# A minibinder for the Rpb4/RPC9 core domain-containing protein of Chloropicon

The target is the RNA polymerase Rpb4/RPC9 core domain-containing protein from Chloropicon, shown here in a stretch that may be only one of its domains: MANKEGVIDDINDIYESKDFENARMLFISDVEHILNENLNRRKEQEGTNYEFGPVVDKAFSYAKRFSTFNSTNDAQAFREELSNTAQYGFQEHEITLLGNLCPDNLDEAVHLIPSIKQHVAEGVEGAEKIDRAISEVQKHCRQ

The binder is an 80-residue minibinder, and its starting sequence is: MSKEQVKKAAKLSVKTVIELAKFRPNLTEEDAKDLSFILAVAEVLTALIAKGKDDKEDLFKKAYEIAKKFLEKEIDEVYS

In silico complex, binder last:
Amino acid sequence: MANKEGVIDDINDIYESKDFENARMLFISDVEHILNENLNRRKEQEGTNYEFGPVVDKAFSYAKRFSTFNSTNDAQAFREELSNTAQYGFQEHEITLLGNLCPDNLDEAVHLIPSIKQHVAEGVEGAEKIDRAISEVQKHCRQ
Amino acid sequence: MSKEQVKKAAKLSVKTVIELAKFRPNLTEEDAKDLSFILAVAEVLTALIAKGKDDKEDLFKKAYEIAKKFLEKEIDEVYS
């Protein structure tokens, strides 16, 4: 009980920390990659028959099922492209949601991430910026 | 993230998936629940990894339990 409460308190302290404010929400594909690397490391340490416990294995199966990028290289290229403020001006959480949800069109993207309208409409066709972003999403996302 | 930020993140994950379901008729209720969970787990996991915790299997278990605690209420209110 005390350890569980201490972990939650540690999480609270972390998120209110200035150092954590620069952390980015992970793509689902990042979760899959991290879990896969952890599994391989544990198999090297404990034997090839090592398996995750039921809870982590369930999260791993969800990450595999809902991952949107084929590789970490694709995910990184997507982040780098959409982080170009000269072209887009998206906030970090907007980029992450675009990559995790892979909207097919402007109407879907705006409904999923309403704040996008505010950040891409300045003096340029806002629809064009979102359409370019969607094209970039479709280029990298799993088909 | 504070307790309030975690609760907000859980609500955003569920709300986001509800909106997604309007555009994806093949997204089943079960898929929507599972997607909501993994989105929230990714967010909590970001915080735990940034803290530098070493045993990532334990971190994922904790992230899942935290997400379950806050998301079950929100999911039940929407899908029950």

Every structure and every outcome below is computed by a structure prediction model; nothing here has been measured in a laboratory.

What does the site look like? It is mostly helical, with loops at its edges. Greasy target residues such as I14, I28, V31, I34, V55 and F66 form much of the surface. Around them sit charges: acidic D10, D13 and D19 in one region, basic R41, R42 and R65 in others.

The binder has three helices. In the starting model, helix 1 places L20 and F23 near the target's L112 and H111. Helix 2 runs through the middle, with I38, L39 and L45 against greasy residues, and D34 reaching the target's Y62 and R65. A loop then brings D55 and E57 to the target's R42, and helix 3 adds F60 and Y64. All edits are made in the binder, and each trial is compared with the running best.

## 1. T46S and D54I

What happens when helix 2 gets a slightly smaller hydroxyl side chain at 46, and the following loop trades an acid for a greasy residue at 54?

Prediction: T46S and D54I together leave predicted affinity about level, so the starting design remains the running best. T46 touches the target's F20 and M25 and hydrogen-bonds to the backbone of L26; S46 is merely near that stretch. D54 has no steady partner, while I54 rests against the target's N38. One inference is that the new contact at 54 offsets the looser fit at 46, but the pair is not separated.

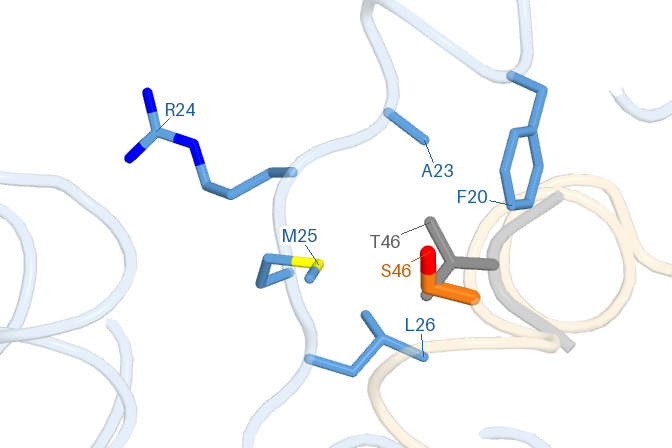
T46S in close-up, with the old side chain gray, the new one orange, and the target's F20, A23, R24, M25 and L26 blue. Here and below, any dashes link polar atoms that lie close in one sampled model; the description keeps to bonds found in a majority of the models.

## 2. A42S, T46S, E57D and Y64F

Now four edits at once: two small changes in helix 2, a shorter acid in the loop, and a tyrosine in helix 3 that loses its hydroxyl. Where does the design rank?

Prediction: it ranks higher, a plain predicted gain, and A42S, T46S, E57D and Y64F are all carried forward. S46 keeps its hydrogen bond to the backbone of the target's L26, and S42 stays loosely near L26 and V31, as A42 was. D57 holds the salt bridge to R42 and adds one to R41, though the contacts with Y50 and F52 go. Y64 touches only V55, whereas F64 reaches L35, V55, V56 and A59. A ring without a hydroxyl plausibly suits that greasy patch, but no single edit can claim the gain.

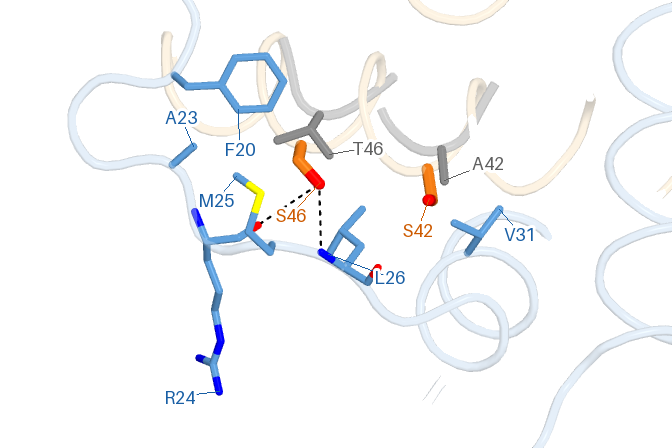
T46S and A42S in close-up, with the target's F20, A23, R24, M25, L26 and V31.

## 3. Q5E and E65Y

Can helix 1 carry an extra negative charge at 5, while helix 3 swaps an acid for an aromatic at 65?

Prediction: with Q5E and E65Y, predicted binding is weaker, and the running best stands. Neither old residue is firmly engaged: Q5 lies loosely near the target's S17 and D19, E65 near V55. The whole pose shifts, and the binder's K8 loses its salt bridge to D13. The added acid at 5 may be unwelcome so close to the target's own acids, though the shift makes any local reading uncertain.

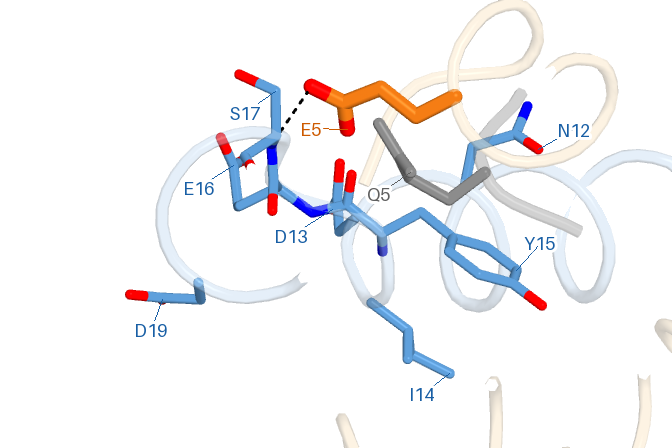
Q5E in close-up, with the target's N12, D13, I14, Y15, E16, S17 and D19.

## 4. L45R and A47M

Two helix 2 positions are enlarged here, one of them also gaining a positive charge. Does the surface accept them?

Prediction: L45R and A47M are together predicted to be strongly damaging, and neither is kept. L45 sits against the target's V31; R45 lies against L26 instead. A47 touches D19 and F20, while M47 keeps only F20. Elsewhere, the binder's M1 lets go of the same two target residues. A likely reason is that a charged arginine is a poor match for the greasy surroundings of position 45.

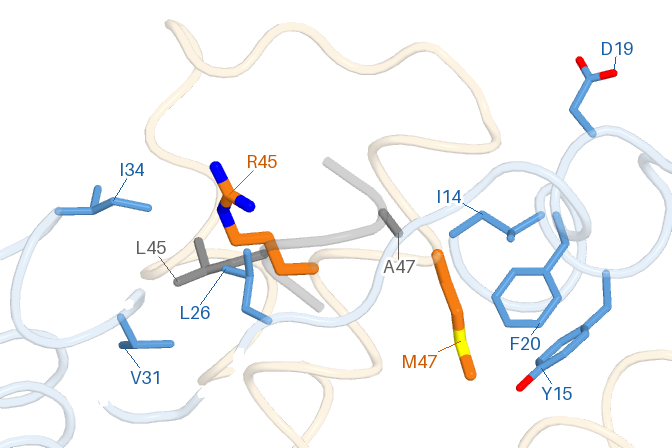
A47M and L45R in close-up, with the target's I14, Y15, D19, F20, L26, V31 and I34.

## 5. L35M and A47M

What if the methionine at 47 comes with a gentler partner, a leucine-to-methionine change at 35, also in helix 2?

Prediction: the design with L35M and A47M ranks lower, so the running best is unchanged. M35 still lies against the target's F66, just as L35 does, and M47 again keeps F20 but not D19. The binder's M1 loses D19 and F20, and D57 loses its hydrogen bond to N38. Perhaps methionine is simply too large for the space alanine fills at 47, but the contacts do not prove it.

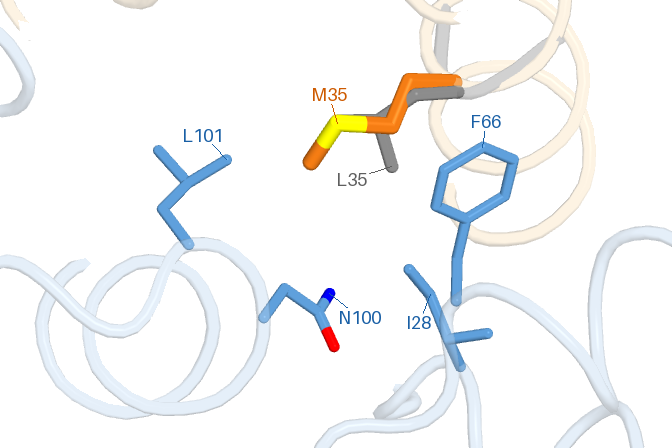
L35M in close-up, with the target's I28, F66, N100 and L101.

## 6. L12M and L20Y

Turn to helix 1. Does it matter which greasy side chain sits at 12, or whether 20 is aromatic?

Prediction: L12M and L20Y are tolerated, with predicted affinity about level, and the running best keeps both leucines. L12 touches the target's I11, I14 and Y15; M12 touches V7, D10 and I11. Y20 keeps L112 and adds L101. Against that, the binder's R24 loses its hydrogen bond to the backbone of L101. Since both replacements can still make greasy contacts, gains and losses may roughly cancel.

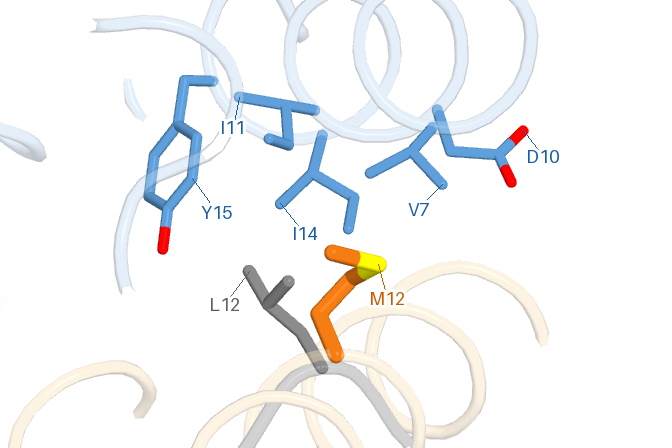
L12M in close-up, with the target's V7, D10, I11, I14 and Y15.

## 7. S42I and F64L

Suppose helix 2 gains a greasy branch at 42 while helix 3 gives up an aromatic ring at 64. Which way does the balance tip?

Prediction: downward, since S42I with F64L is a predicted loss, and the running best stays put. I42 gains contact with the target's M25, L26, I28 and V31, where S42 is only nearby. L64, however, keeps V56 alone and gives up L35, V55 and A59. Leucine's smaller size may explain that thinner coverage. The binder's L12 also loses I11 and I14, so extra contact at 42 does not guarantee a better design.

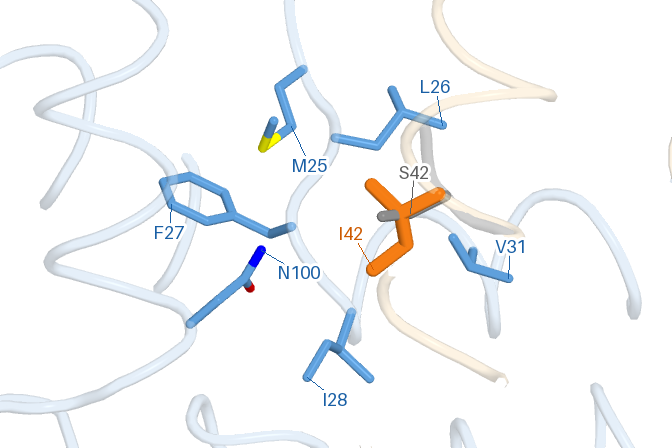
S42I in close-up, with the target's M25, L26, F27, I28, V31 and N100.

## 8. E43D and A47K

How does the middle of helix 2 respond to a shorter acid at 43 and a long, positively charged side chain at 47?

Prediction: E43D and A47K give weaker predicted binding and are set aside. E43 hydrogen-bonds to the target's Y15; D43 instead lies against M25. A47 touches D19 and F20, but K47 finds no steady partner. The pose also shifts, costing the binder's K8 its salt bridge to D13. Lysine's charge may suit the neighborhood of aromatic F20 poorly, although the shift blurs the cause.

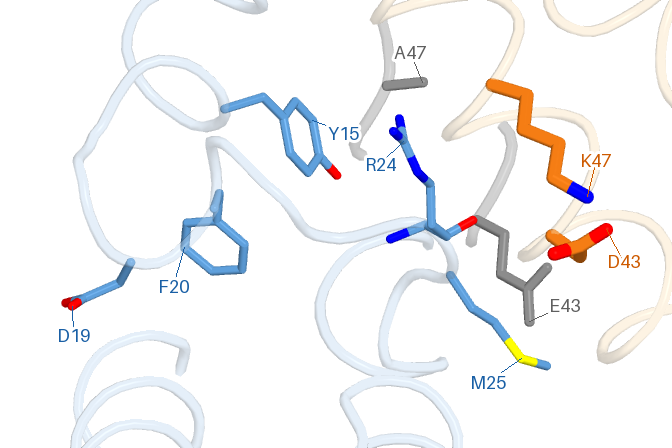
E43D and A47K in close-up, with the target's Y15, D19, F20, R24 and M25.

## 9. K15F and A50R

Can an aromatic ring stand in for a charge at 15 in helix 1, while helix 2 takes on an arginine at 50?

Prediction: K15F and A50R leave the ranking about where it is, and neither enters the running best. K15 has a salt bridge to the target's D10. F15 gives that up but rests against the target's M1 and V7. At 50, alanine and arginine both touch A23. A fair inference is that the greasy contact at 15 makes up for the lost charge pairing.

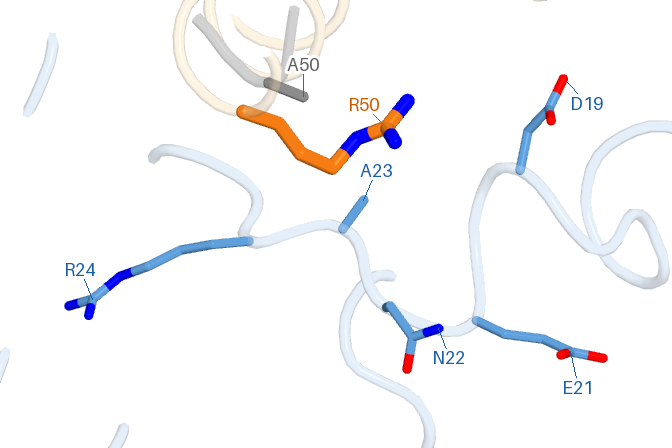
A50R in close-up, with the target's D19, E21, N22, A23 and R24.

## 10. E43I and L59E

Here an acid in helix 2 becomes greasy at 43, and a greasy residue at the start of helix 3 becomes an acid at 59. What does the model make of the exchange?

Prediction: the design ranks far higher, so E43I and L59E join the running best. E43 hydrogen-bonds to the target's Y15; I43 instead lies against both Y15 and F20. Elsewhere the binder's L12 gains V7, T16 gains L101 and L45 gains I34, while S46 loses its hydrogen bond to the backbone of L26. Greasy isoleucine plausibly suits the two aromatic rings. Position 59 has no steady target contact before or after, so its share of the large predicted gain stays unknown.

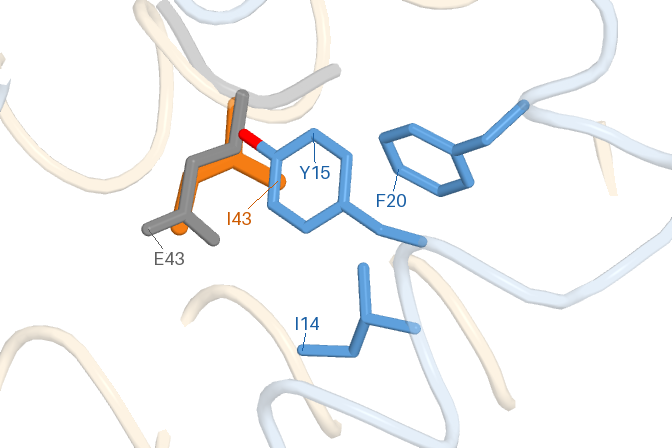
E43I in close-up, with the target's I14, Y15 and F20.

## 11. Q5H, A9F, S42K and A50Q

If larger side chains go in at four positions, two in helix 1 and two in helix 2, do the extra atoms help?

Prediction: Q5H, A9F, S42K and A50Q together are far weaker in predicted binding, and the running best holds. Locally, contacts do appear. H5 touches the target's I14 and F20, F9 reaches I14, and K42 hydrogen-bonds to the backbone of L26. Q50 remains loosely placed. Yet the binder's L12 loses I11, I38 loses F66 and L39 loses N100. The added bulk may disturb the fit of neighboring residues, but which edit is responsible cannot be told.

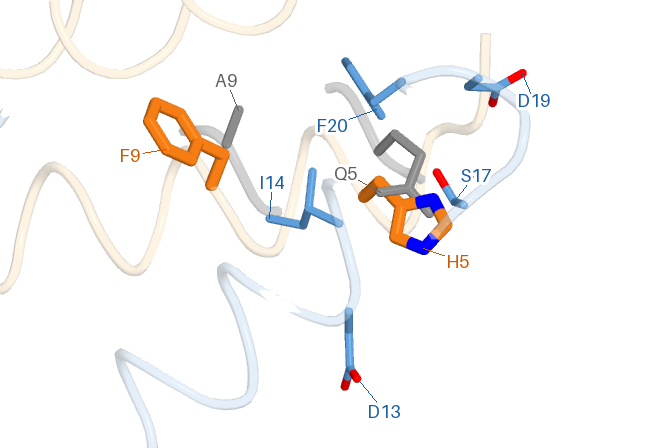
Q5H and A9F in close-up, with the target's D13, I14, S17, D19 and F20.

## 12. K11T, I38N, L45D and K56E

What if helix 2 turns polar at 38 and acidic at 45, while helix 1 changes at 11 and the loop reverses its charge at 56?

Prediction: K11T, I38N, L45D and K56E are, as a group, heavily damaging, and none is retained. N38 loses the target's A59 and F66. D45 keeps L26 but loses V31 and I34. Position 11 has no steady contact either way. E56 gains a salt bridge to R42 but now sits near E46, the acid that K56 pairs with. The likeliest reason is that polar and charged groups suit the greasy surface facing 38 and 45 badly.

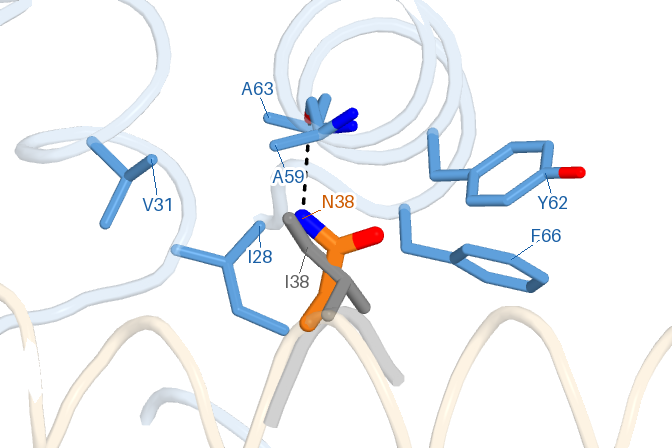
I38N in close-up, with the target's I28, V31, A59, Y62, A63 and F66.

## 13. F23Y, D34L, V41F and D55W

Can greasy or aromatic contact replace two acids, at 34 in helix 2 and 55 in the loop, while 23 and 41 also change?

Prediction: F23Y, D34L, V41F and D55W make a combination that ranks lower, so the running best is untouched. L34 still touches the target's Y62 and F66, but the hydrogen bond to Y62 and the salt bridge to R65 vanish. W55 rests against N38, giving up the salt bridge to R42 and its hydrogen bonds to N38 and Y50. Y23 loses D107, while F41 gains V31. Losing negative charge opposite two arginines is a reasonable explanation, though not an isolated one.

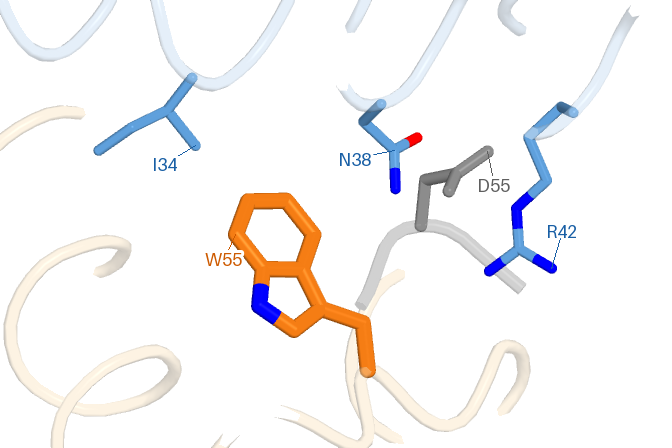
D55W in close-up, with the old binder laid onto the new pose and the target's I34, N38 and R42.

## 14. K53E and D54I

The isoleucine at 54 returns, now beside a charge reversal at 53 in the same loop. Does this new setting change its effect?

Prediction: K53E and D54I bring no clear change in predicted affinity, and the running best keeps K53 and D54. D54 has salt bridges to the target's R41 and R42. I54 gives them up, touches I34 and makes a hydrogen bond to N38 through its own backbone. Position 53 has no steady contact in either form. The binder's D55 shifts its salt bridge from R42 to R41, so a nearby acid may soften the loss of charge at 54.

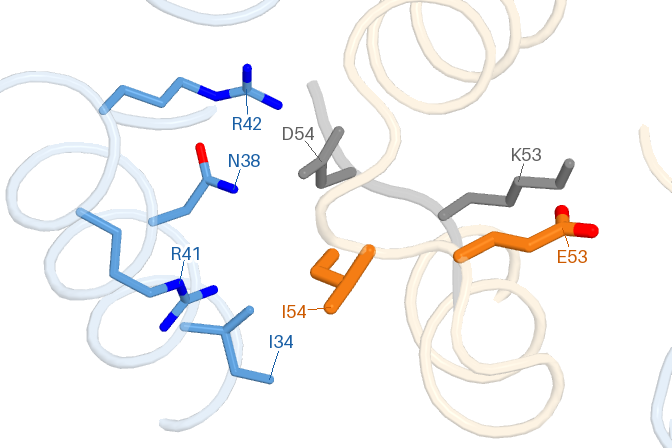
D54I and K53E in close-up, with the target's I34, N38, R41 and R42.

## 15. K15I, L35I, D55W and E65M

Four positions spread over the binder all become greasy or aromatic, or stay so. Is that enough to hold the interface?

Prediction: no; K15I, L35I, D55W and E65M send predicted affinity down sharply, and all four are dropped. I15 has no steady contact where K15 pairs with the target's D10. W55 touches L35 and N38 but loses the salt bridge to R42. I35 still meets F66, and M65 still meets V55. The pose shifts as well. Two lost charge pairings offer a plausible reason, without showing which edit matters most.

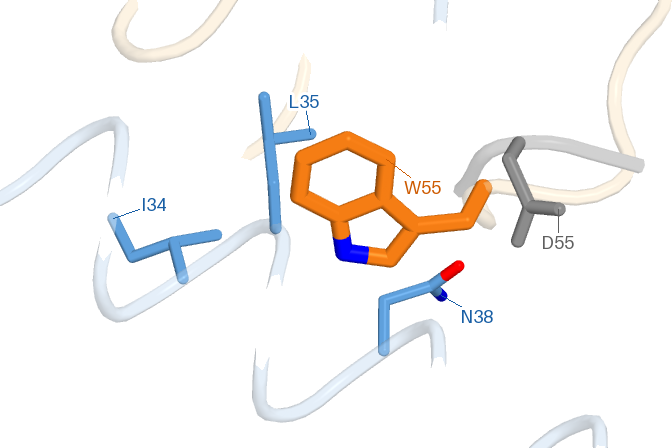
D55W in close-up, with the old binder laid onto the new pose and the target's I34, L35 and N38.

## 16. L12I and L39Q

How much depends on the shape of a greasy side chain at 12, and on greasiness itself at 39?

Prediction: L12I with L39Q is a large predicted loss, and the running best retains both leucines. I12 keeps the target's I11 and I14 and trades V7 for D10. Q39 leaves I28 and N100 for M25. Farther away, the binder's D54 and D55 both lose their salt bridges to R42. Glutamine's polarity probably suits the ground near I28 less well than leucine does, but position 12 changes too.

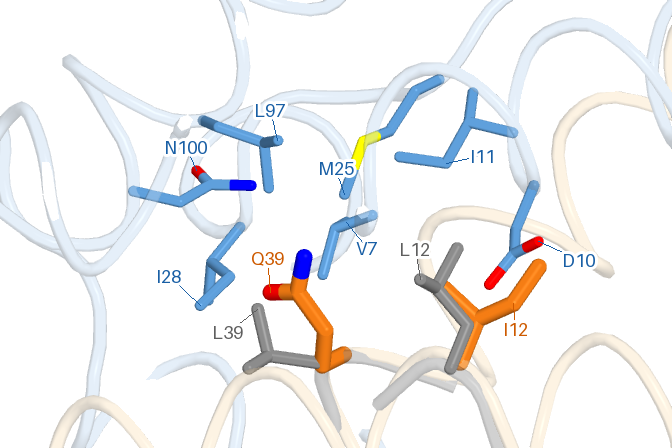
L12I and L39Q in close-up, with the target's V7, D10, I11, M25, I28, L97 and N100.

## 17. I18E and L39E

What does an outright negative charge do at 39, with another placed at 18 in helix 1?

Prediction: I18E and L39E lower the ranking plainly, and the design is not adopted. Position 18 has no steady target contact before or after. L39 lies against the target's I28 and N100, while E39 only hovers near them and L101. The binder's D54 also loses its salt bridge to R42, and K56 its salt bridge to E46. A charged side chain is an unlikely partner for greasy I28, which may account for the loosened contact.

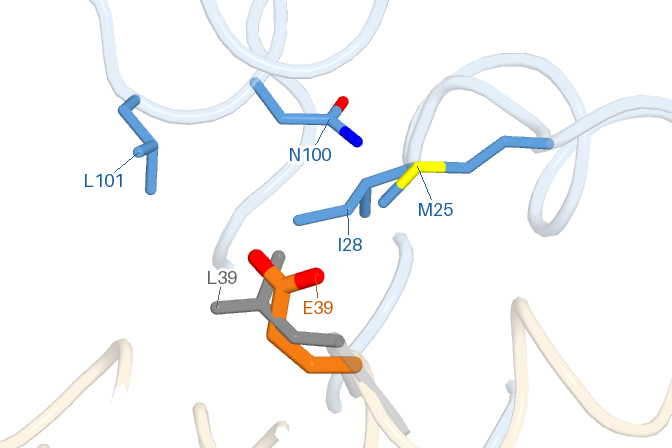
L39E in close-up, with the target's M25, I28, N100 and L101.

## 18. S42A, I43D, S46T and F64Y

Three of these edits restore starting residues, at 42, 46 and 64; the fourth puts aspartate at 43. How does the mixture fare?

Prediction: S42A, I43D, S46T and F64Y rank far lower together, so the running best stands. D43 hydrogen-bonds to the target's Y15 and still touches Y15 and F20. T46 even regains F20, M25 and a hydrogen bond to the backbone of L26. Y64, though, loses V56, and the binder's L12 loses V7. Putting charge in place of isoleucine beside two aromatic rings is a plausible cause, but the restored residues may contribute.

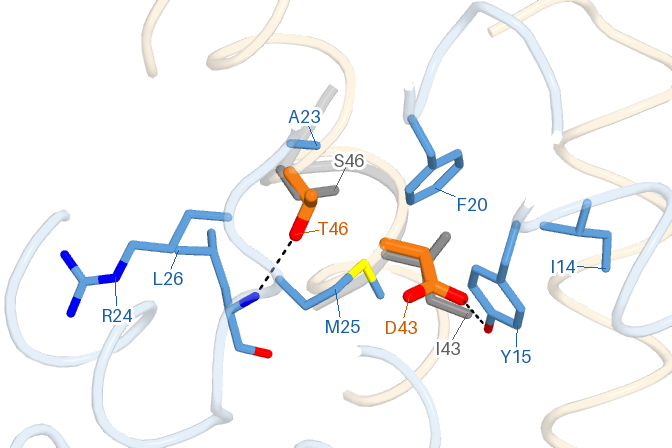
S46T and I43D in close-up, with the target's I14, Y15, F20, A23, R24, M25 and L26.

## The best design

The overall best is the design from trial 10, which ranks far higher than the start. It carries A42S, E43I, T46S, E57D, L59E and Y64F: MSKEQVKKAAKLSVKTVIELAKFRPNLTEEDAKDLSFILAVSIVLSALIAKGKDDKDDEFKKAFEIAKKFLEKEIDEVYS

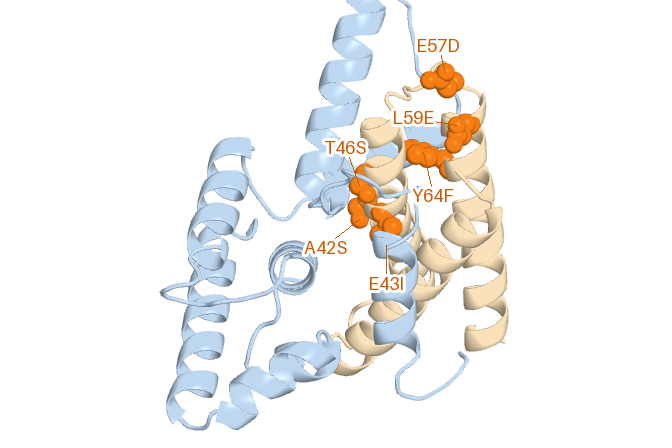
The whole final complex, with the target pale blue, the binder pale orange, and the side chains that differ from the start as orange spheres.

## What does this target want from a binder?

The predictions favor a greasy center. Along helix 2, L35, I38, L39 and L45 face target residues such as I28, V31, I34 and F66. Polar or charged replacements at 38, 39 and 45 appear only in designs that rank lower, always with other edits. At 43, isoleucine belongs to the best design and aspartate to two weaker ones. At 64, phenylalanine is favored over leucine and tyrosine, again without isolation.

Size matters too. Small residues are favored at 42 and 47, where every larger replacement tried falls in a losing group. Serine or threonine can serve at 46. In helix 1, leucine at 12 is the safe choice: methionine looks tolerable, while isoleucine is tested only beside a damaging partner edit or one that may be.

At the rim, charge should complement charge. Acids at 34 and 55 face the target's R65 and R42, and designs that lose both, or lose the one at 55, do worse. D31 and D57 make similar pairings, though D31 is never tested. Position 54 is more forgiving, since isoleucine there leaves the ranking about level twice. Near the target's acids, K8 and K15 fit by charge; phenylalanine at 15 is tolerated, while isoleucine sits in a much weaker group.

What should a designer avoid? The predictions advise against charge in the greasy center, bulk at 42 and 47, and loss of the acids facing the arginines. They also caution against counting contacts alone, because several weaker designs gain some.